# Editing a helical minibinder against an Inovirus Gp2 family protein

Our target, an Inovirus Gp2 family protein from Gammaproteobacteria, is shown here, possibly as a single domain: MTFYQTIYGDHILSYYERIIFTLRAASNNYPRTLVLRVDLHDPAIIDSGDTVTCFHNYHAGVMNRFINSLSAKLTAHQQRTAQSGKRVYPNTLRYAWVREFSQTGKRHFHVLLLFNKDAFFHLGDYDIENSTLRTMITTAWCTALGEPPELGQHWVHYPDNGKYILHKQDVDQNMYPDDLMERIHYMTKVKSKSFHDGYRNFGCSRM

Our starting binder has 74 residues: MTPTEQLLELYAEFKGAEPGSPEAKRIHFRLLPAFLQVRREKHPIDPDALERALEAVLEGIRQLDAAMDASGYR

Co-folded model of the target and the binder:
């Protein structure tokens, strides 16, 4: 693992590189790419209440289960769109995530989800009876945790200013939104990561 | 413009920018991806020029850490 050390801490250059090439892979396939920041949390132990025994091993494959569930939901959504007679735009789900721990040791994931903007172009409202992007992402996390969808909005956070549009012509010239670049740089810092527990701190889609 | 030509142009722009300025930061946000593209995709480049570009990338990272704050992650 290659680090660059500064007076403020280390970065993992290979994570930055893999995120950038994930963005380029999406941009190579679509004229516009929607990038969404999503923060995924374990079910919280509530400070003011009874300690919930939710400490069973959520680490075992949780991000793989999340991605697989989200991919299945996106496919089902596009099948319903086609069955309704509407045009369906191609979309291959692309992503990058880092695992981090708060000062109190609480696990969370910072995720970038990438979409063909012609296929998926905004989050929408949380609505169990509708397959908005927000609903599909939130319920995919609930499925990964084995938790009911009614509680999912407690564990999935959509940051303000967490939406970016990439234009292929800009990405071809290595031009990305400044705010996105700051987020990617933050995601690659060593601080807040754990390297000795046998679980991954990073994952991304291939191609 | 080839990825190599782009990298060398961005390197020159970065060296000409005031260290720590918003301009230096904006240039660095293109410089780092351009460096990674040239290296990973193996575009032809003089090894000494690639080494100088790497030094500029590392300097840009150091400048970012001094100013890095204010996101939802921090």
């Amino acid at each position: 693992m290659t680090f660059y050390q500064t007076i403020y801490g280390d970065h993992i250059l290979s994570y930055y590189e893999r995120i950038i090439f994930t963005l380029r892979a999406a941009s190579n396939n679509y004229p516009r790419t929607l990038v969404l920041r999503v923060d995924l949390h374990d079910p919280a132990i509530i400070d003011s209440g009874d300690t919930v025994t939710c400490f069973h091993n959520y680490h075992a494959g949780v991000m793989n289960r999340f991605i697989n569930s989200l991919s299945a939901k996106l496919t089902a959504h596009q099948q319903r769109t086609a069955q309704s007679g509407k045009r369906v735009y191609p979309n291959t789900l692309r992503y990058a995530w880092v695992r981090e721990f708060s000062q109190t040791g609480k696990r969370h994931f910072h995720v970038l989800l990438l979409f063909n903007k012609d296929a998926f172009f905004h989050l929408g409202d949380y609505d169990i009876e509708n397959s908005t992007l927000r609903t599909m992402i939130t319920t995919a996390w609930c499925t990964a945790l084995g938790e009911p969808p009614e509680l999912g909005q407690h564990w999935v956070h959509y940051p303000d200013n967490g939406k970016y549009i990439l234009h292929k012509q800009d990405v071809d010239q290595n031009m990305y939104p400044d705010d996105l670049m700051e987020r990617i740089h933050y995601m690659t810092k060593v601080k807040s990561k754990s390297f000795h527990d046998g679980y991954r701190n990073f994952g991304c889609s291939r191609m | 413009m080839t990825p190599t030509e782009q990298l060398l142009e961005l390197y020159a722009e970065f060296k000409g920018a005031e260290p720590g300025s918003p301009e230096a930061k904006r240039i660095h946000f293109r410089l780092l991806p351009a460096f990674l593209q040239v290296r990973r995709e193996k575009h032809p480049i003089d090894p000494d020029a690639l080494e100088r570009a790497l030094e500029a990338v590392l300097e840009g990272i150091r400048q970012l850490d001094a100013a890095m704050d204010a996101s939802g992650y921090r």

The site is largely helical. The binder's second helix lies across target Y16, E17, I20 and F21 and reaches the stretch from Q173 to E182, while its third helix and tail meet target Y4, T6, H185 and Y186.

Every structure you will hear about, and every gain, loss or tie, comes from computation, not measurement. We compare each design with the best one so far, which we call the template.

## A34P

We begin with proline in place of A34, a residue in the second helix that only grazes target N174. The A34P variant is likely to bind far less avidly than the template. The proline does rest against N174, but the binder shifts, and although new contacts form, its K25 loses a salt bridge to target E182. Proline lacks a backbone NH, so it probably distorts this helix.

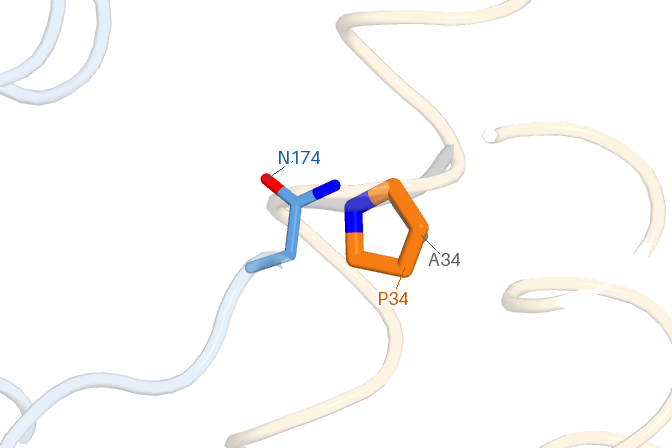
A34P beside target N174, with the old side chain in gray, the new one in orange and target residues in blue. Dashes in these pictures mark polar contacts in a single prediction; the description keeps to bonds found in a majority of the models.

## L32G

L32, on the same helix, lies against target Y16. Changing it to glycine makes predicted binding much weaker, and the model finds no reliable placement for the binder. Glycine removes the hydrophobic side chain and loosens the helix, and either could be responsible.

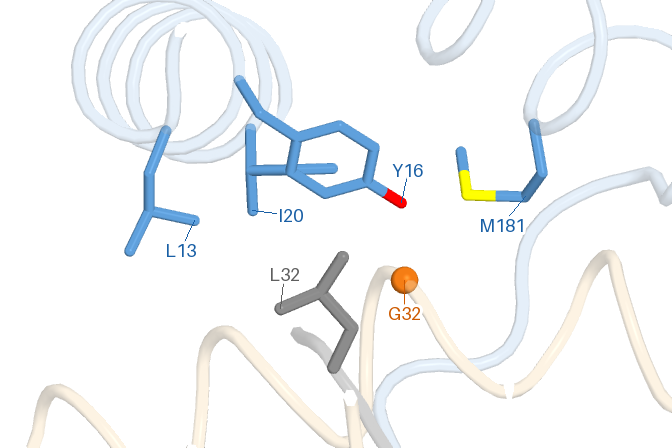
L32G, overlaid on the template's pose, with target L13, Y16, I20 and M181.

## D65N

In the third helix, D65 touches target T6. With asparagine here, computed affinity is far lower than the template's, and the binding mode becomes uncertain. The shape hardly changes, which suggests that the negative charge matters, perhaps because target K189 is nearby.

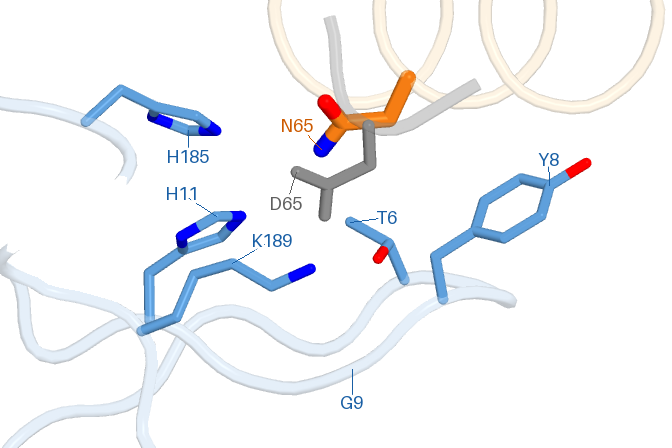
D65N, overlaid on the template's pose, near target T6, Y8, H185 and K189.

## Q37S

Q37, in the second helix, hydrogen-bonds to target N174. We evaluate serine in its place, and the predicted effect on binding is strongly unfavorable. No dependable complex emerges. Serine can form hydrogen bonds too, but it is probably too short to make this one.

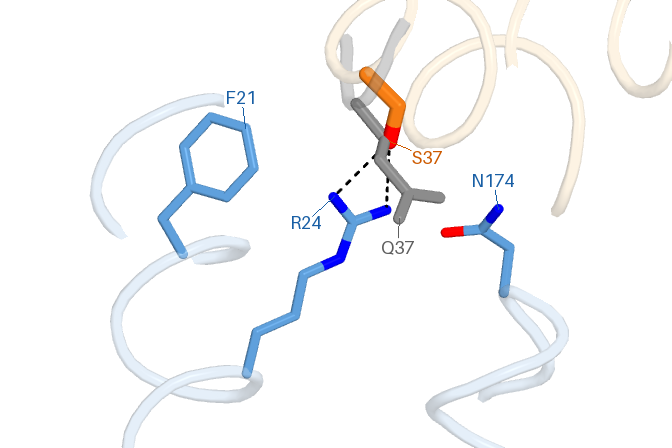
Q37S with target F21, R24 and N174.

## Y73D

Out in the tail, Y73 nestles against target H110, R183 and Y186. The Y73D variant is expected to bind much less avidly than the template, with no well-defined position on the target. A small carboxylate presumably cannot replace the broad surface of an aromatic ring, even beside an arginine.

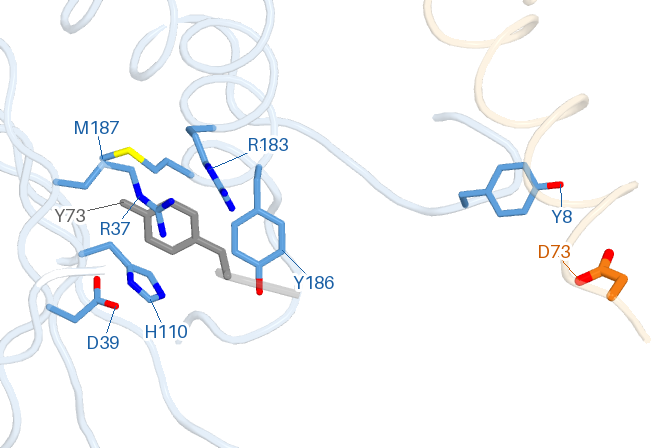
Y73D, overlaid on the template's pose, near target H110, R183 and Y186.

## D65Q

We return to D65, the neighbor of target T6, this time with glutamine. The edit makes modelled binding much weaker and leaves the placement unresolved. Neutral amides of both lengths fare alike, which strengthens the inference that this position needs its charge.

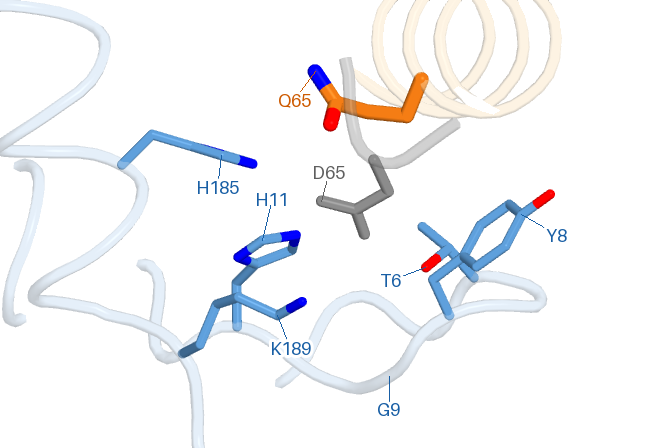
D65Q, overlaid on the template's pose, near target T6, Y8, H185 and K189.

## I61L

One turn earlier, I61 sits against target Y4, and we exchange it for leucine. Predicted affinity is higher than the template's, so I61L is carried forward. Leucine keeps the Y4 contact, while binder R40 stops packing against target E17. These contacts don't explain the gain, though leucine generally suits a helix better than beta-branched isoleucine.

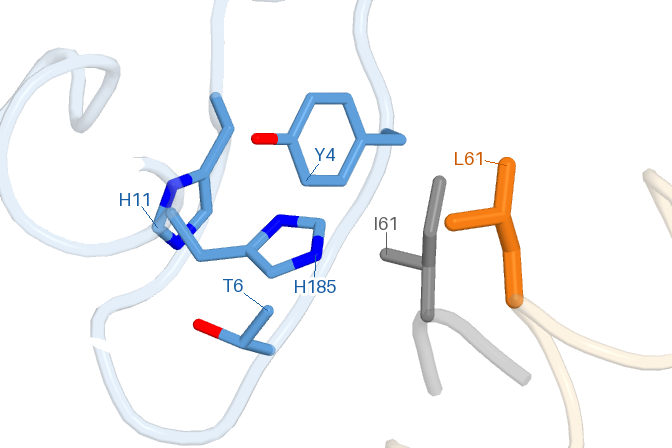
I61L with target Y4, T6, H11 and H185.

## H28F

H28, in the second helix, has no consistent contact with the target. We try phenylalanine, and the computed verdict on binding is favorable, so the template now carries I61L/H28F.

The new ring makes no lasting target contact either, but the binder shifts. Its E41 gains a salt bridge to target R24, its L36 reaches target I20, and its R40 packs against target E17 again. Some contacts go, including that of binder L61 with target Y4. The benefit is probably indirect, perhaps through packing within the binder.

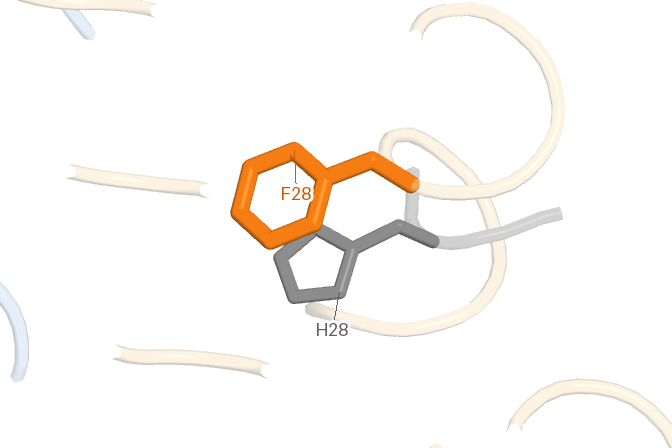
H28F, with no target residue close enough to be drawn.

## Q6M

In the first helix, Q6 hydrogen-bonds to target N174 and the backbone of target Q173. The Q6M variant is likely to bind about as well as the template, which stays as it is. Methionine lies against the same residues without those hydrogen bonds, so packing apparently can compensate here.

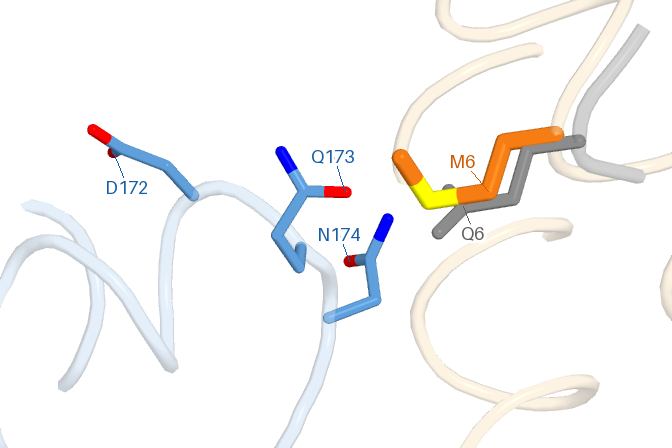
Q6M with target D172, Q173 and N174.

## L36Y

L36 sits in the second helix among target L13, Y16, E17 and I20. Replacing it with tyrosine makes predicted binding weaker. The tyrosine hydrogen-bonds to the backbone of target L13 and reaches target F21, but binder V57, L58 and L61 lose their contacts with target L13, G9 and I12, respectively. The larger ring may be wedging the third helix away, so a local gain costs packing elsewhere.

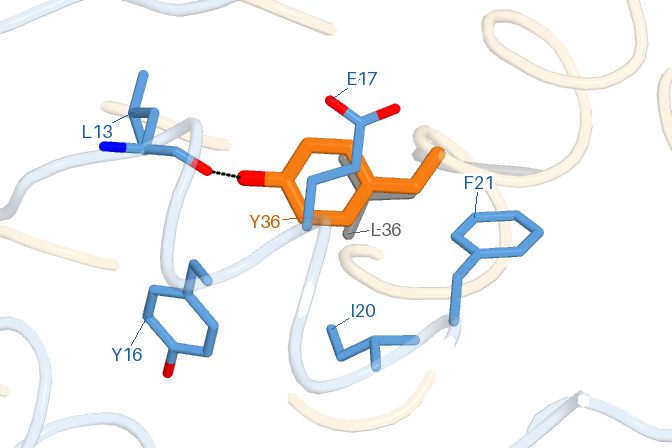
L36Y among target L13, Y16, E17, I20 and F21.

## R26K

R26, early in the second helix, just brushes target D178. With lysine, expected affinity is similar to the template's, and we keep arginine. Lysine forms a salt bridge to D178, while binder V57 loses touch with target L13. The new bridge brings no net gain, perhaps because arginine already supplies the positive charge.

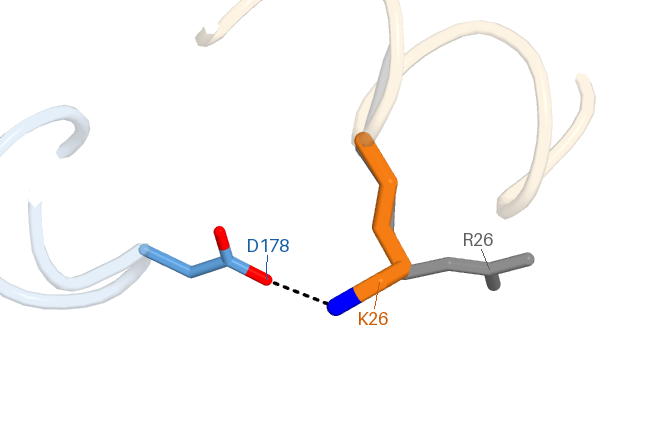
R26K beside target D178.

## R26N

Now asparagine replaces that same arginine on the fringe of target D178. The predicted effect on binding is strongly unfavorable, and the model cannot settle on a complex. Since lysine is tolerated, the loss of charge or reach is a plausible cause, slight though the original contact looks.

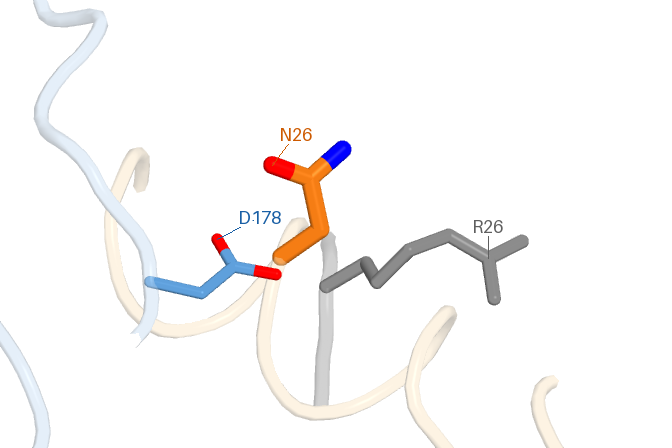
R26N, overlaid on the template's pose, beside target D178.

## F29L

F29, in the second helix, covers target D178, M181 and E182. The F29L variant is expected to bind about as well as the template and is not carried forward. Leucine holds on to D178 and M181 but not E182. In the binder's tail, Y73 gains a hydrogen bond to the backbone of target R183, and R74 loses its salt bridge to target E100. A hydrophobic side chain seems sufficient, aromatic or not.

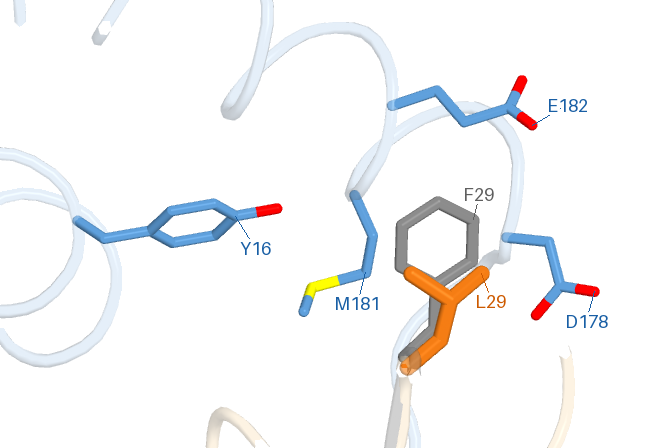
F29L with target Y16, D178, M181 and E182.

## E55L

E55, in the third helix, leans on target M1. Leucine here makes predicted binding no different, so the template stands. The new side chain scarcely reaches M1, suggesting that this peripheral contact contributes little.

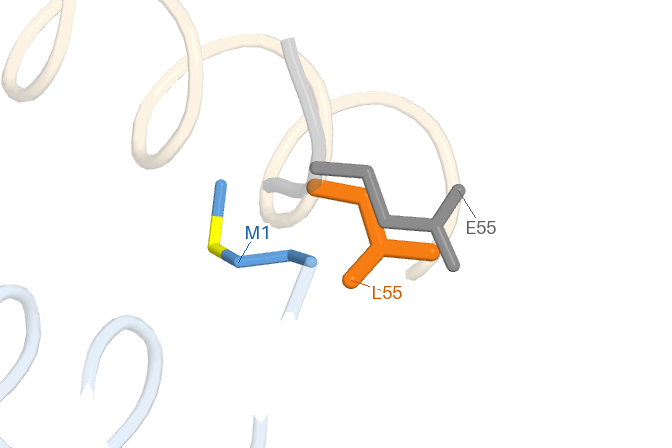
E55L beside target M1.

## E41Q

In the second helix, E41 forms a salt bridge with target R24. With glutamine, modelled affinity is similar to the template's, and we retain glutamate. The bridge gives way to packing against target F21. Either that compensates or the bridge is worth little, which cautions against crediting it with the H28F gain.

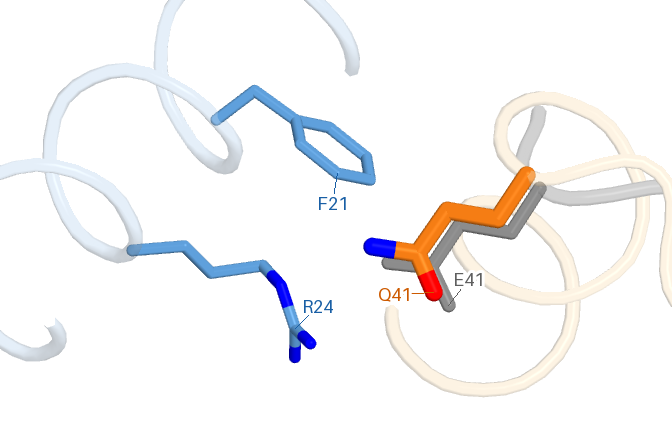
E41Q with target F21 and R24.

## R30E

R30, also in the second helix, hydrogen-bonds to the backbone of target Q173 and lies against target M175. We reverse its charge with glutamate, and the computed effect on binding is strongly unfavorable. No trustworthy placement remains. Glutamate cannot donate that hydrogen bond, and acidic target residues such as D172 and D178 may repel it.

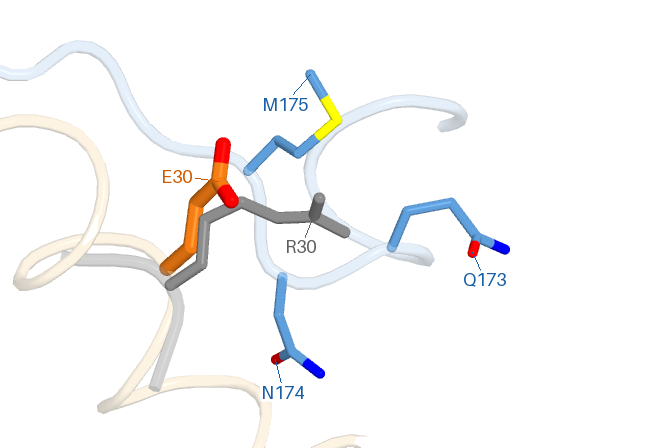
R30E, overlaid on the template's pose, with target Q173, N174 and M175.

## K25L

K25, in the same helix, makes a salt bridge to target E182. The K25L variant is likely to bind about as well as the template, which we keep. Leucine has no persistent target contact, and a few others fade, including that of binder F29 with target E182. The bridge looks dispensable, perhaps because exposed ion pairs compete with water.

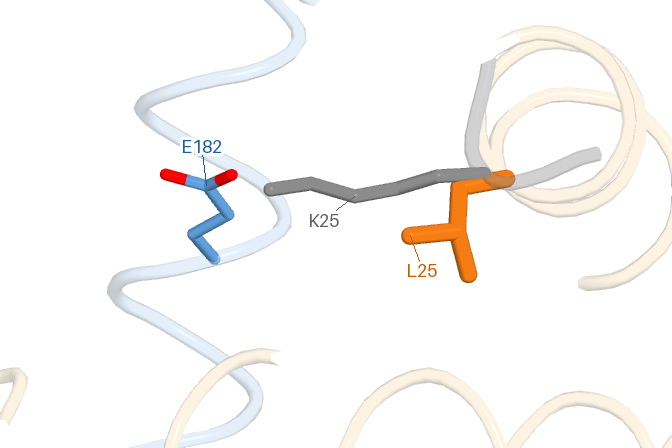
K25L beside target E182.

## R26A

Here R26, with its glancing contact to target D178, becomes alanine. This makes predicted binding much weaker and leaves the binder's position in doubt. Alanine favors helices, so helix disruption is an unlikely explanation. Taken with lysine and asparagine, it points to a need for a long, positively charged side chain.

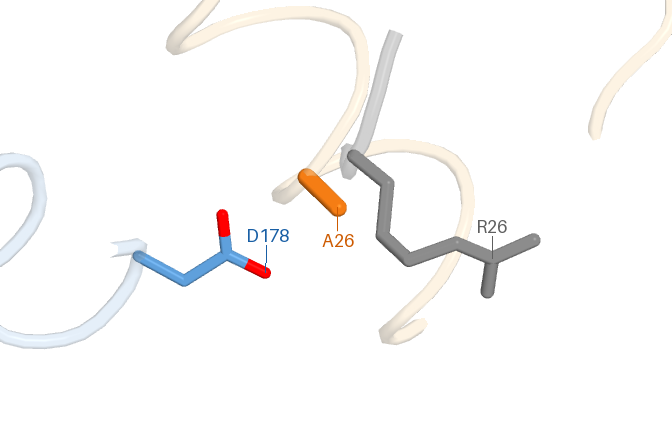
R26A, overlaid on the template's pose, beside target D178.

## The I61L/H28F design and what this target wants

The best design overall carries I61L/H28F and is predicted to bind far better than the start, with a confidently modelled interface: MTPTEQLLELYAEFKGAEPGSPEAKRIFFRLLPAFLQVRREKHPIDPDALERALEAVLEGLRQLDAAMDASGYR

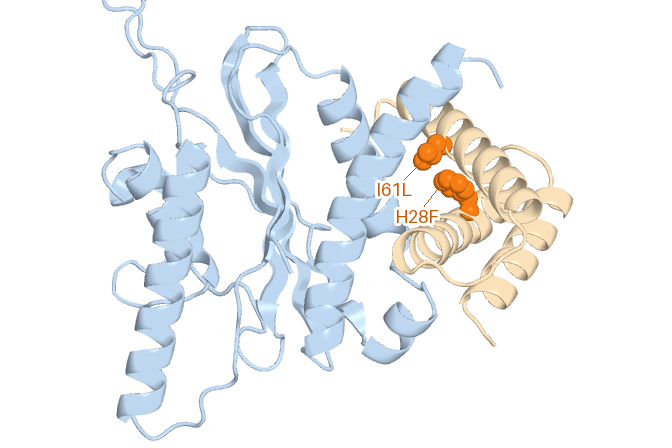
The whole final complex, with the target in pale blue, the binder in pale orange and side chains that differ from the start as orange spheres.

So what do the predictions favor? At the center, they favor hydrophobic side chains that fit: binder L32 on target Y16, L36 on target L13, Y16 and I20, and L61 on target I12 and Y16. Binder position 29 accepts phenylalanine or leucine against target M181, and phenylalanine at 28 appears to help indirectly. In the tail, they favor keeping Y73 against target R183 and Y186.

Around that center, they favor particular polar groups: arginine or lysine at binder position 26 near target D178, R30 at the backbone of target Q173, and Q37 reaching target N174. They also favor D65, which in the final model hydrogen-bonds to target Y8 and H185 and pairs with target K189. Binder positions 6, 25, 41 and 55 each tolerate the substitution tried, so a visible salt bridge or hydrogen bond need not be essential.

What the predictions disfavor in the binder is proline at 34, glycine at 32, tyrosine's bulk at 36, a short serine at 37, an acid at 30 or 73, and the neutral replacements tried at 26 and 65.